Student: The target is a bacterial YcfA-like protein: MWYYNFVTKRQKRLEKVRNNPKNVRFEELDQLLLEFGFKRRQPRSGSSHFIYIRGQLRLTIPMNRPHLREVYVKSVVKLLDEIENE

The starting binder is a nanobody, numbered sequentially along its chain: EVQLVESGGGLVRAGGSLRLSCAASLRTYTLSDLSAGWFRQDPGKEREFVAAISGSGGSTSYPDSVKGRFTISKDNARNAVYLQMNNLKPEDTAVYYCAVDLSSDSPDFPILYWGQGTQVTVSS

Tutor: All structures and outcomes here are computed predictions, unverified by measurement.

Student: Does S104D+P110V in the binder's CDR3 do anything to predicted binding?

Tutor: Yes, it weakens it greatly. S104 only grazes the target's S75, and P110 its R58, L59 and T60. The variant has no reliable pose, and those faint contacts don't explain why.

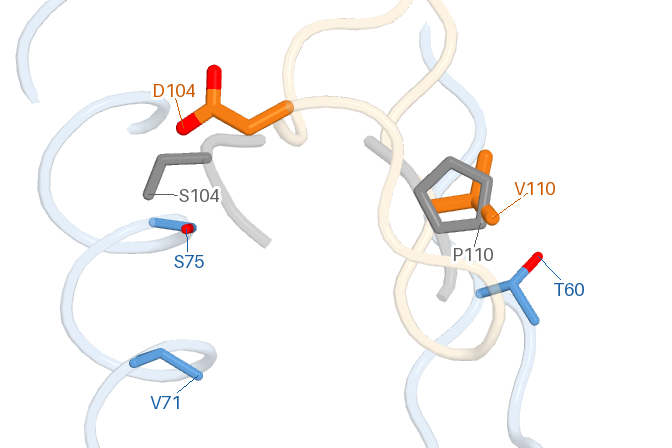
S104D+P110V near target T60, V71 and S75, with old side chains gray, new ones orange and target residues blue. Only one of the repeated predictions is pictured each time, with dashes for its possible hydrogen bonds; a bond that most other predictions lack is treated as absent in the text.

Student: Does I111P, also in CDR3, reduce predicted affinity?

Tutor: Yes, it seems to fall sharply. I111 rests against the target's L59, S75 and V76, where a strand meets a helix. With proline, no convincing pose emerges. Its ring probably fills this largely hydrophobic spot poorly and constrains the backbone.

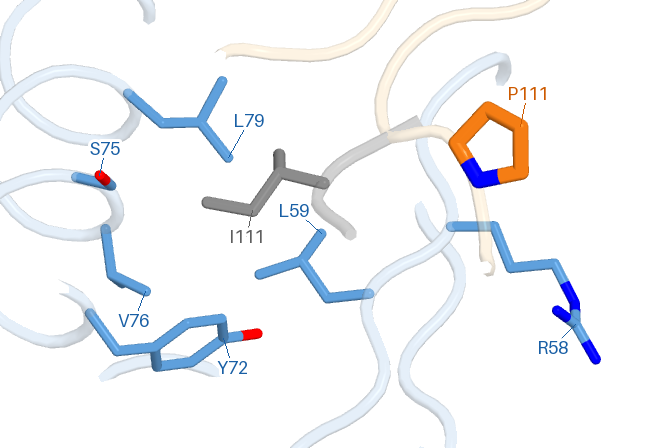
I111P, overlaid on the earlier pose, near target L59, S75, V76 and L79.

Student: Up, down or flat: predicted binding after T28G in CDR1?

Tutor: Down. T28 hydrogen-bonds to K78 and E82 on the target's helix and packs against E82. Glycine offers just a backbone bond to K78, and the binder's neighboring R27 loses its E82 contacts, including a salt bridge. A side chain here seems to steady the loop.

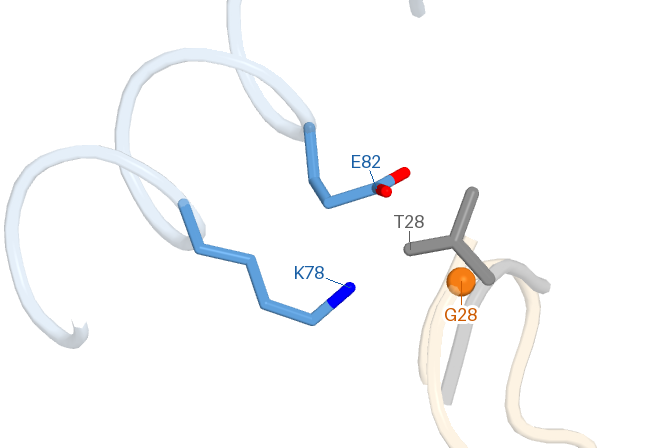
T28G beside target K78 and E82.

Student: Characterise the modelled outcome of T28V+Y29T+L102V.

Tutor: Severely impaired binding, with no dependable pose. Valine lacks T28's hydroxyl, threonine lacks the ring Y29 lays against the target's K78 and E82, and CDR3's L102 only brushes target L57 and L79. The blame can't be divided.

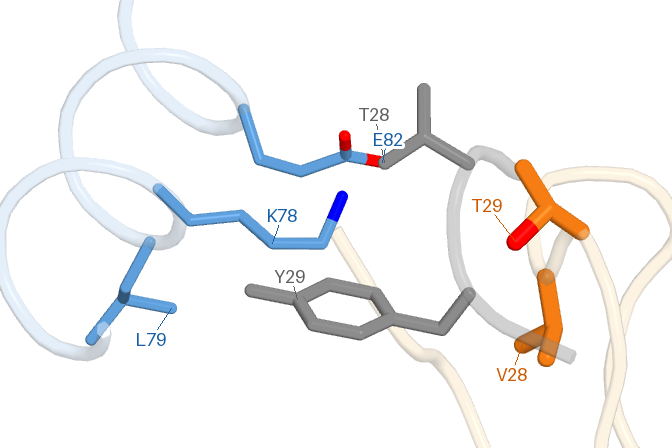
T28V+Y29T, overlaid on the earlier pose, near target K78, L79 and E82.

Student: Does T28K+I111Y gain or lose predicted affinity?

Tutor: It loses a great deal, and its placement is uncertain. Lysine replaces T28's hydroxyl with a positive charge near the target's K78, while tyrosine may be too bulky for I111's seat. Either could be responsible.

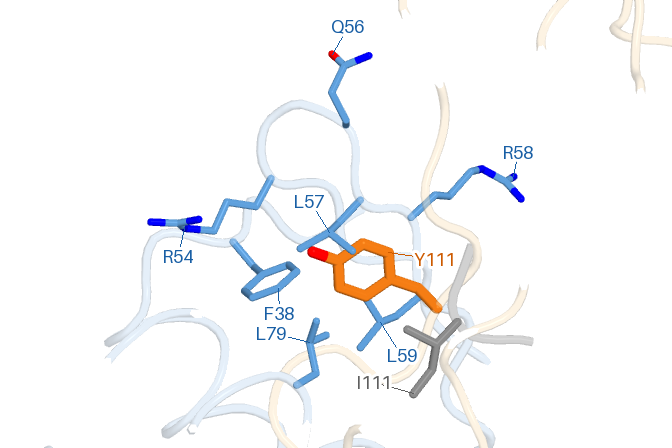
I111Y, overlaid on the earlier pose, near target L57, R58, L59 and L79.

Student: Does D108H+P110G in CDR3 affect predicted binding?

Tutor: Yes, it strengthens it, and this becomes the working design. Neither residue at 108 holds a steady contact, and the binder's F109 leaves target Y72. But where P110 merely grazed the target's strand, G110 forms a backbone-to-backbone hydrogen bond with T60. Glycine has the amide hydrogen proline lacks, a plausible explanation, though the edits aren't separated.

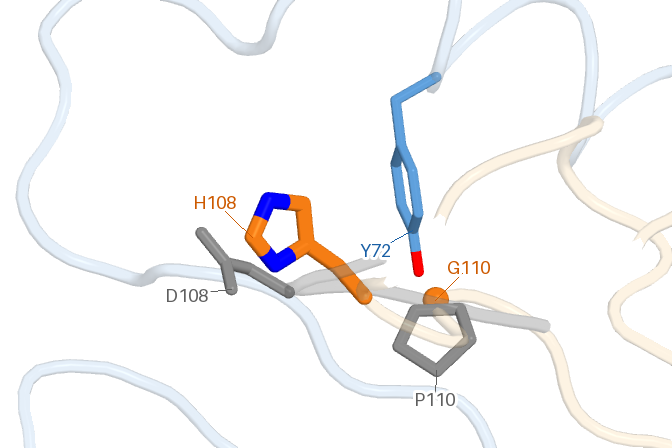
D108H+P110G with target Y72.

Student: Does T28L+S103A+Y113L reduce predicted affinity?

Tutor: No, it seems to increase, so all three edits carry forward. L28 gives up threonine's side-chain hydrogen bonds, but bonds through its backbone to the target's K78 and E82 and packs against K78, D81 and E82. Even charged residues have carbon stems that leucine can cover. In CDR3, position 103 still skims target S75, and 113 still lies against Q56 and L57.

The binder's V2 and L26 also gain packing, while R27's salt bridge and I111's contact with V76 go. Broader packing may outweigh those losses, but no single edit can claim the gain.

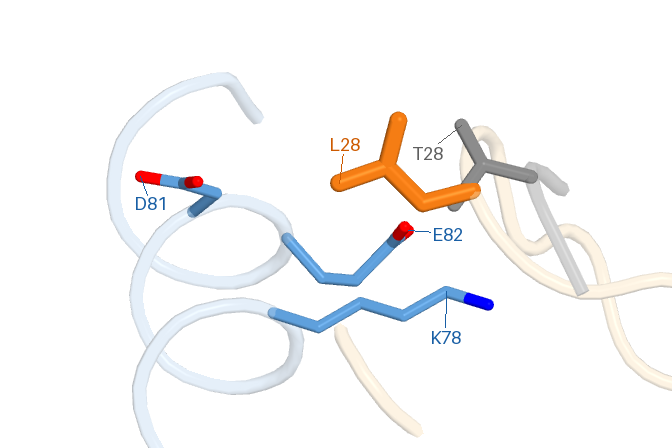
T28L beside target K78, D81 and E82.

Student: Up, down or flat after Y29S?

Tutor: Far down, in the prediction. In the working design, Y29 packs against the target's K78 and E82 and hydrogen-bonds to L79's backbone. Serine hardly reaches K78, and the binder's L28 loses its packing there too. A hydroxyl without the ring's reach apparently isn't enough.

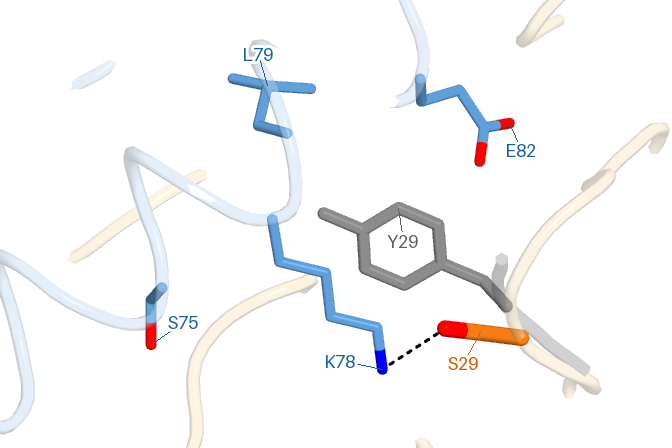
Y29S near target S75, K78, L79 and E82.

Student: How would you characterise Y29H+I111F?

Tutor: Predicted binding is heavily impaired, and the pose shifts. H29 still packs on the target's K78 and hydrogen-bonds to E82, but loses the L79 bond. I111 sat against L59, S75 and L79, whereas F111 only grazes T60, suggesting the ring doesn't fit. The shift also brings the binder's R47 near the like-charged target R58.

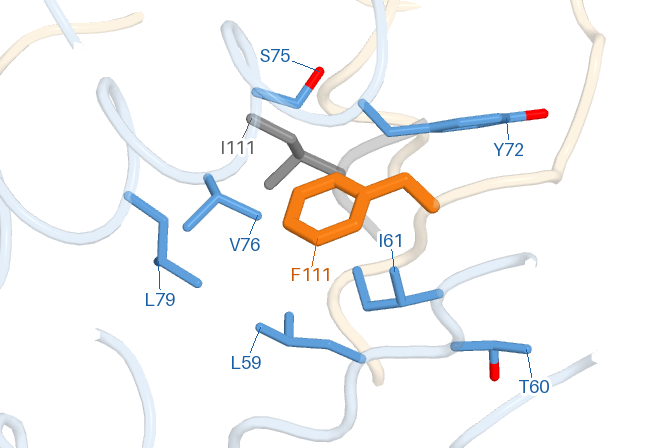
I111F, with the old binder overlaid on the new pose, near target L59, T60, S75 and L79.

Student: Does L112K in CDR3 gain or lose against the working design?

Tutor: It gains predicted affinity and becomes the working design. Both residues make the same backbone pairing with the target's R58. The binder's I111 regains V76, while F109 loses T60. Lysine may suit an exposed position better, but the contacts don't clearly explain the gain.

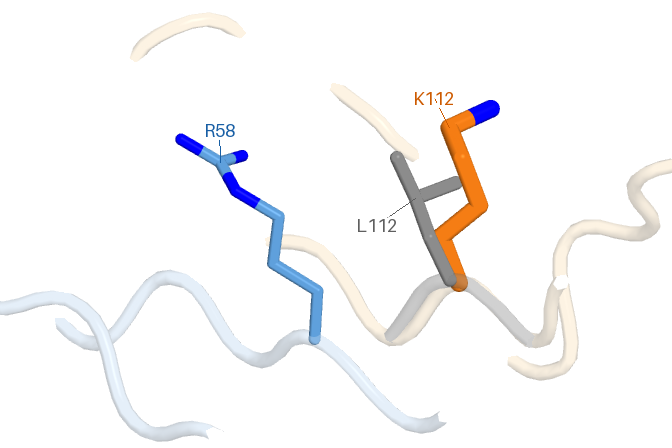
L112K beside target R58.

Student: Does Y29G+H108N change predicted binding at all?

Tutor: Yes, it weakens it substantially. N108 packs against the target's H49 and P62, which histidine only brushed. Glycine, however, keeps none of Y29's helix contacts, and the binder's L26 and R27 lose contacts too. Given Y29S, the missing tyrosine is the likelier cause.

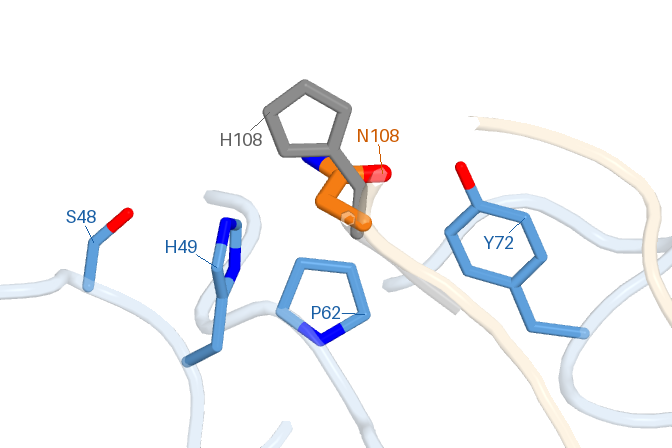
H108N near target S48, H49, P62 and Y72.

Student: Does R27T+L102R+A103L lower predicted affinity?

Tutor: Yes, steeply, leaving no trustworthy pose. R27 hydrogen-bonds to the target's D81 and E82 and packs against N85, a span threonine may not manage. R102 puts a charge near the hydrophobic target L57 and L79, and L103 adds bulk near S75. Any of these could matter.

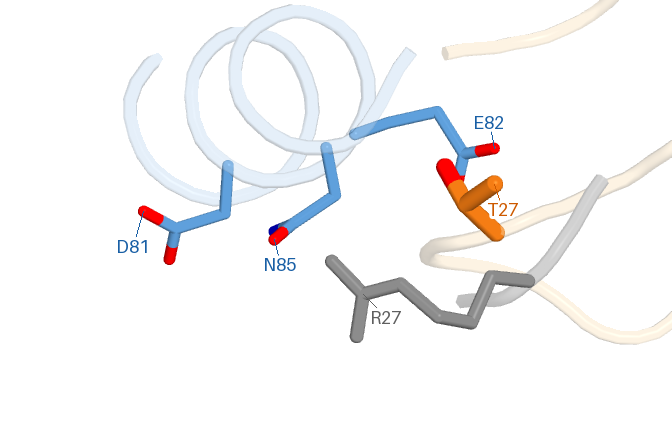
R27T, overlaid on the earlier pose, near target D81, E82 and N85.

Student: Up, down or flat for L26H+L28N+H108T?

Tutor: Well down, as modelled. Both CDR1 leucines packed against the target's E82. Now H26 lies against E86 instead, and N28 barely meets E82, losing leucine's backbone bonds and packing. T108 stays marginal. Polar replacements seem to loosen CDR1's hold, though none is isolated.

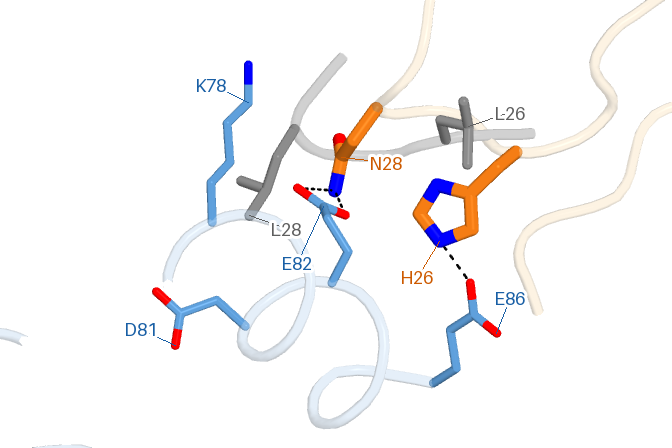
L26H+L28N near target K78, D81, E82 and E86.

Student: Characterise the predicted outcome of L102F.

Tutor: Impaired binding. Leucine hardly touched the target, while F102 packs against its K78, L79 and E82 and makes a backbone bond to S75. But the binder's V2 leaves target L57 and I83, and L28 loses its backbone bond to K78. The ring probably gains contacts by displacing more useful ones.

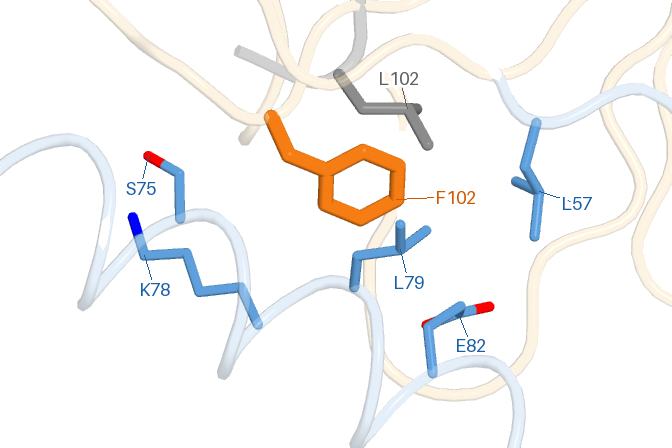
L102F near target L57, S75, K78, L79 and E82.

Student: Is affinity expected to rise or fall with L28G+G110P+K112I?

Tutor: To fall a long way. G28 retains only a backbone bond to the target's K78, and P110 forfeits the T60 bond, although I112 still pairs with R58. The binder's V2 loses contacts as well. Weakening the hold on both helix and strand likely adds up.

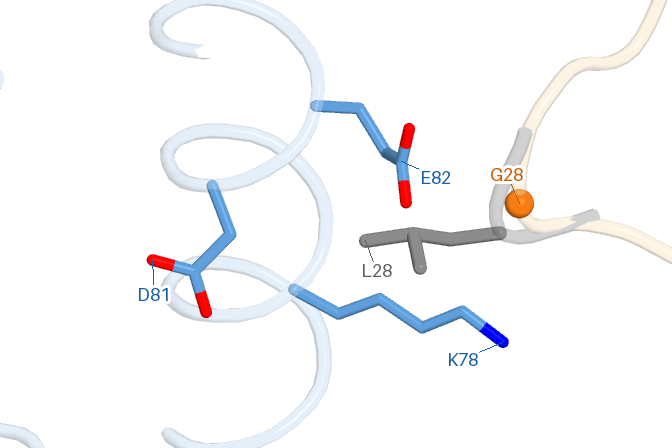
L28G near target K78, D81 and E82.

Student: Does I111R do anything to predicted binding?

Tutor: Yes, it weakens it drastically, and no credible pose remains. I111 nestles among the target's L59, S75, V76 and L79, where a long, charged side chain would probably find neither room nor a counter-charge.

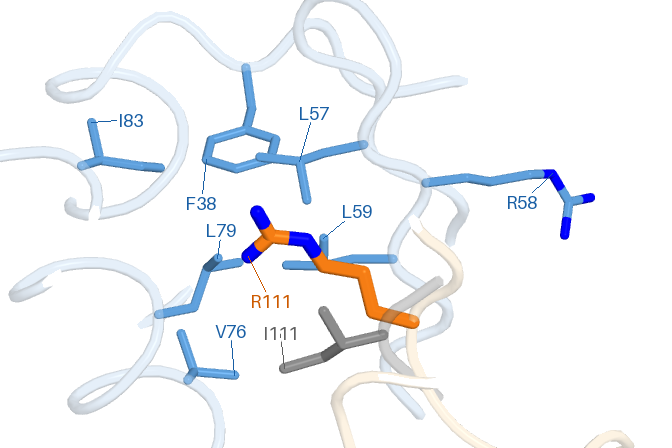
I111R, overlaid on the earlier pose, near target L59, V76 and L79.

Student: Does Y29F+K112L reduce predicted affinity?

Tutor: Yes, it seems to drop greatly. F29 packs against the target's K78, L79 and E82, but has no hydroxyl to bond with L79's backbone. L112 keeps the R58 pairing yet undoes an earlier gain. The hydroxyl probably matters, but the loss may be shared.

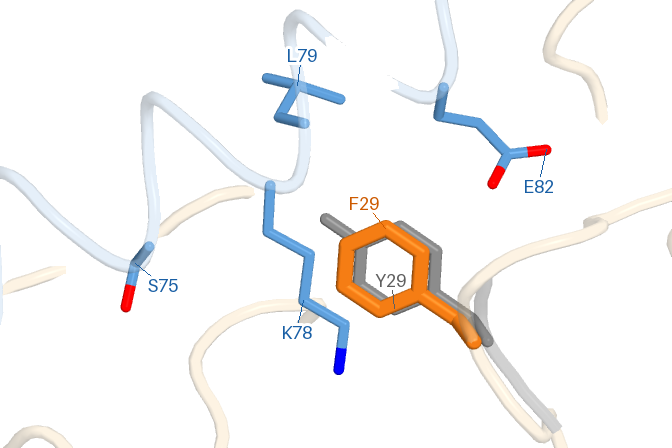
Y29F near target S75, K78, L79 and E82.

Student: Up, down or flat: predicted binding after H108D+G110P+K112I?

Tutor: Down. Unlike the loosely engaged histidine, D108 forms a salt bridge with the target's R69, and I112 keeps the R58 pairing. However, P110 loses the T60 bond, and the binder's F109 leaves target I61, S75 and V76. The salt bridge apparently can't compensate.

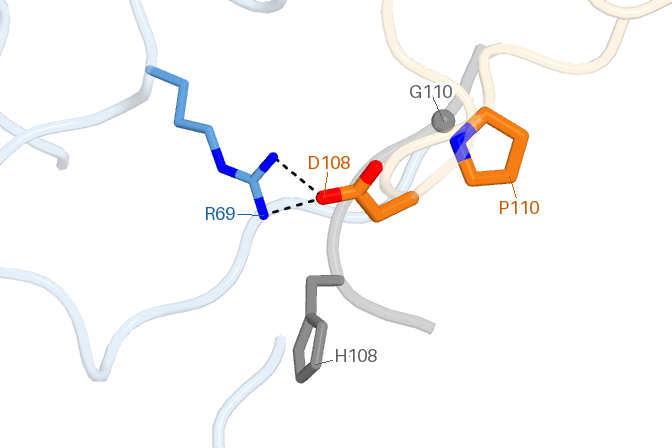
H108D+G110P, with the old binder overlaid on the new pose, near target R69.

Student: Which design is best overall?

Tutor: The one carrying T28L+S103A+D108H+P110G+L112K+Y113L, with a confidently modelled interface and far better predicted binding than the start: EVQLVESGGGLVRAGGSLRLSCAASLRLYTLSDLSAGWFRQDPGKEREFVAAISGSGGSTSYPDSVKGRFTISKDNARNAVYLQMNNLKPEDTAVYYCAVDLASDSPHFGIKLWGQGTQVTVSS

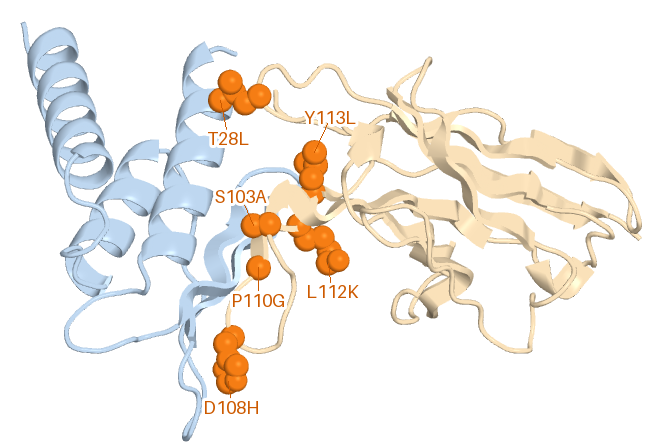
The final complex, with the target pale blue, the binder pale orange and side chains that differ from the start as orange spheres.

Student: So what does this target want from a binder?

Tutor: The predictions favor a grip on both its strand and its helix. Along the strand, binder G110, K112 and W114 pair backbones with target T60, R58 and the adjoining Q56, with lysine preferred over leucine at 112. Hydrophobic F109 covers target I61, P62, Y72 and V76, and I111 fits between L59 and the helix. On the helix around K78 and E82, the favored binder residues are leucine at 26 and 28, arginine at 27, and tyrosine at 29, offering both ring and hydroxyl.

The predictions argue against proline at 110, against proline, aromatic rings or arginine at 111, against glycine at 28, against replacing Y29, and against extra bulk at 102.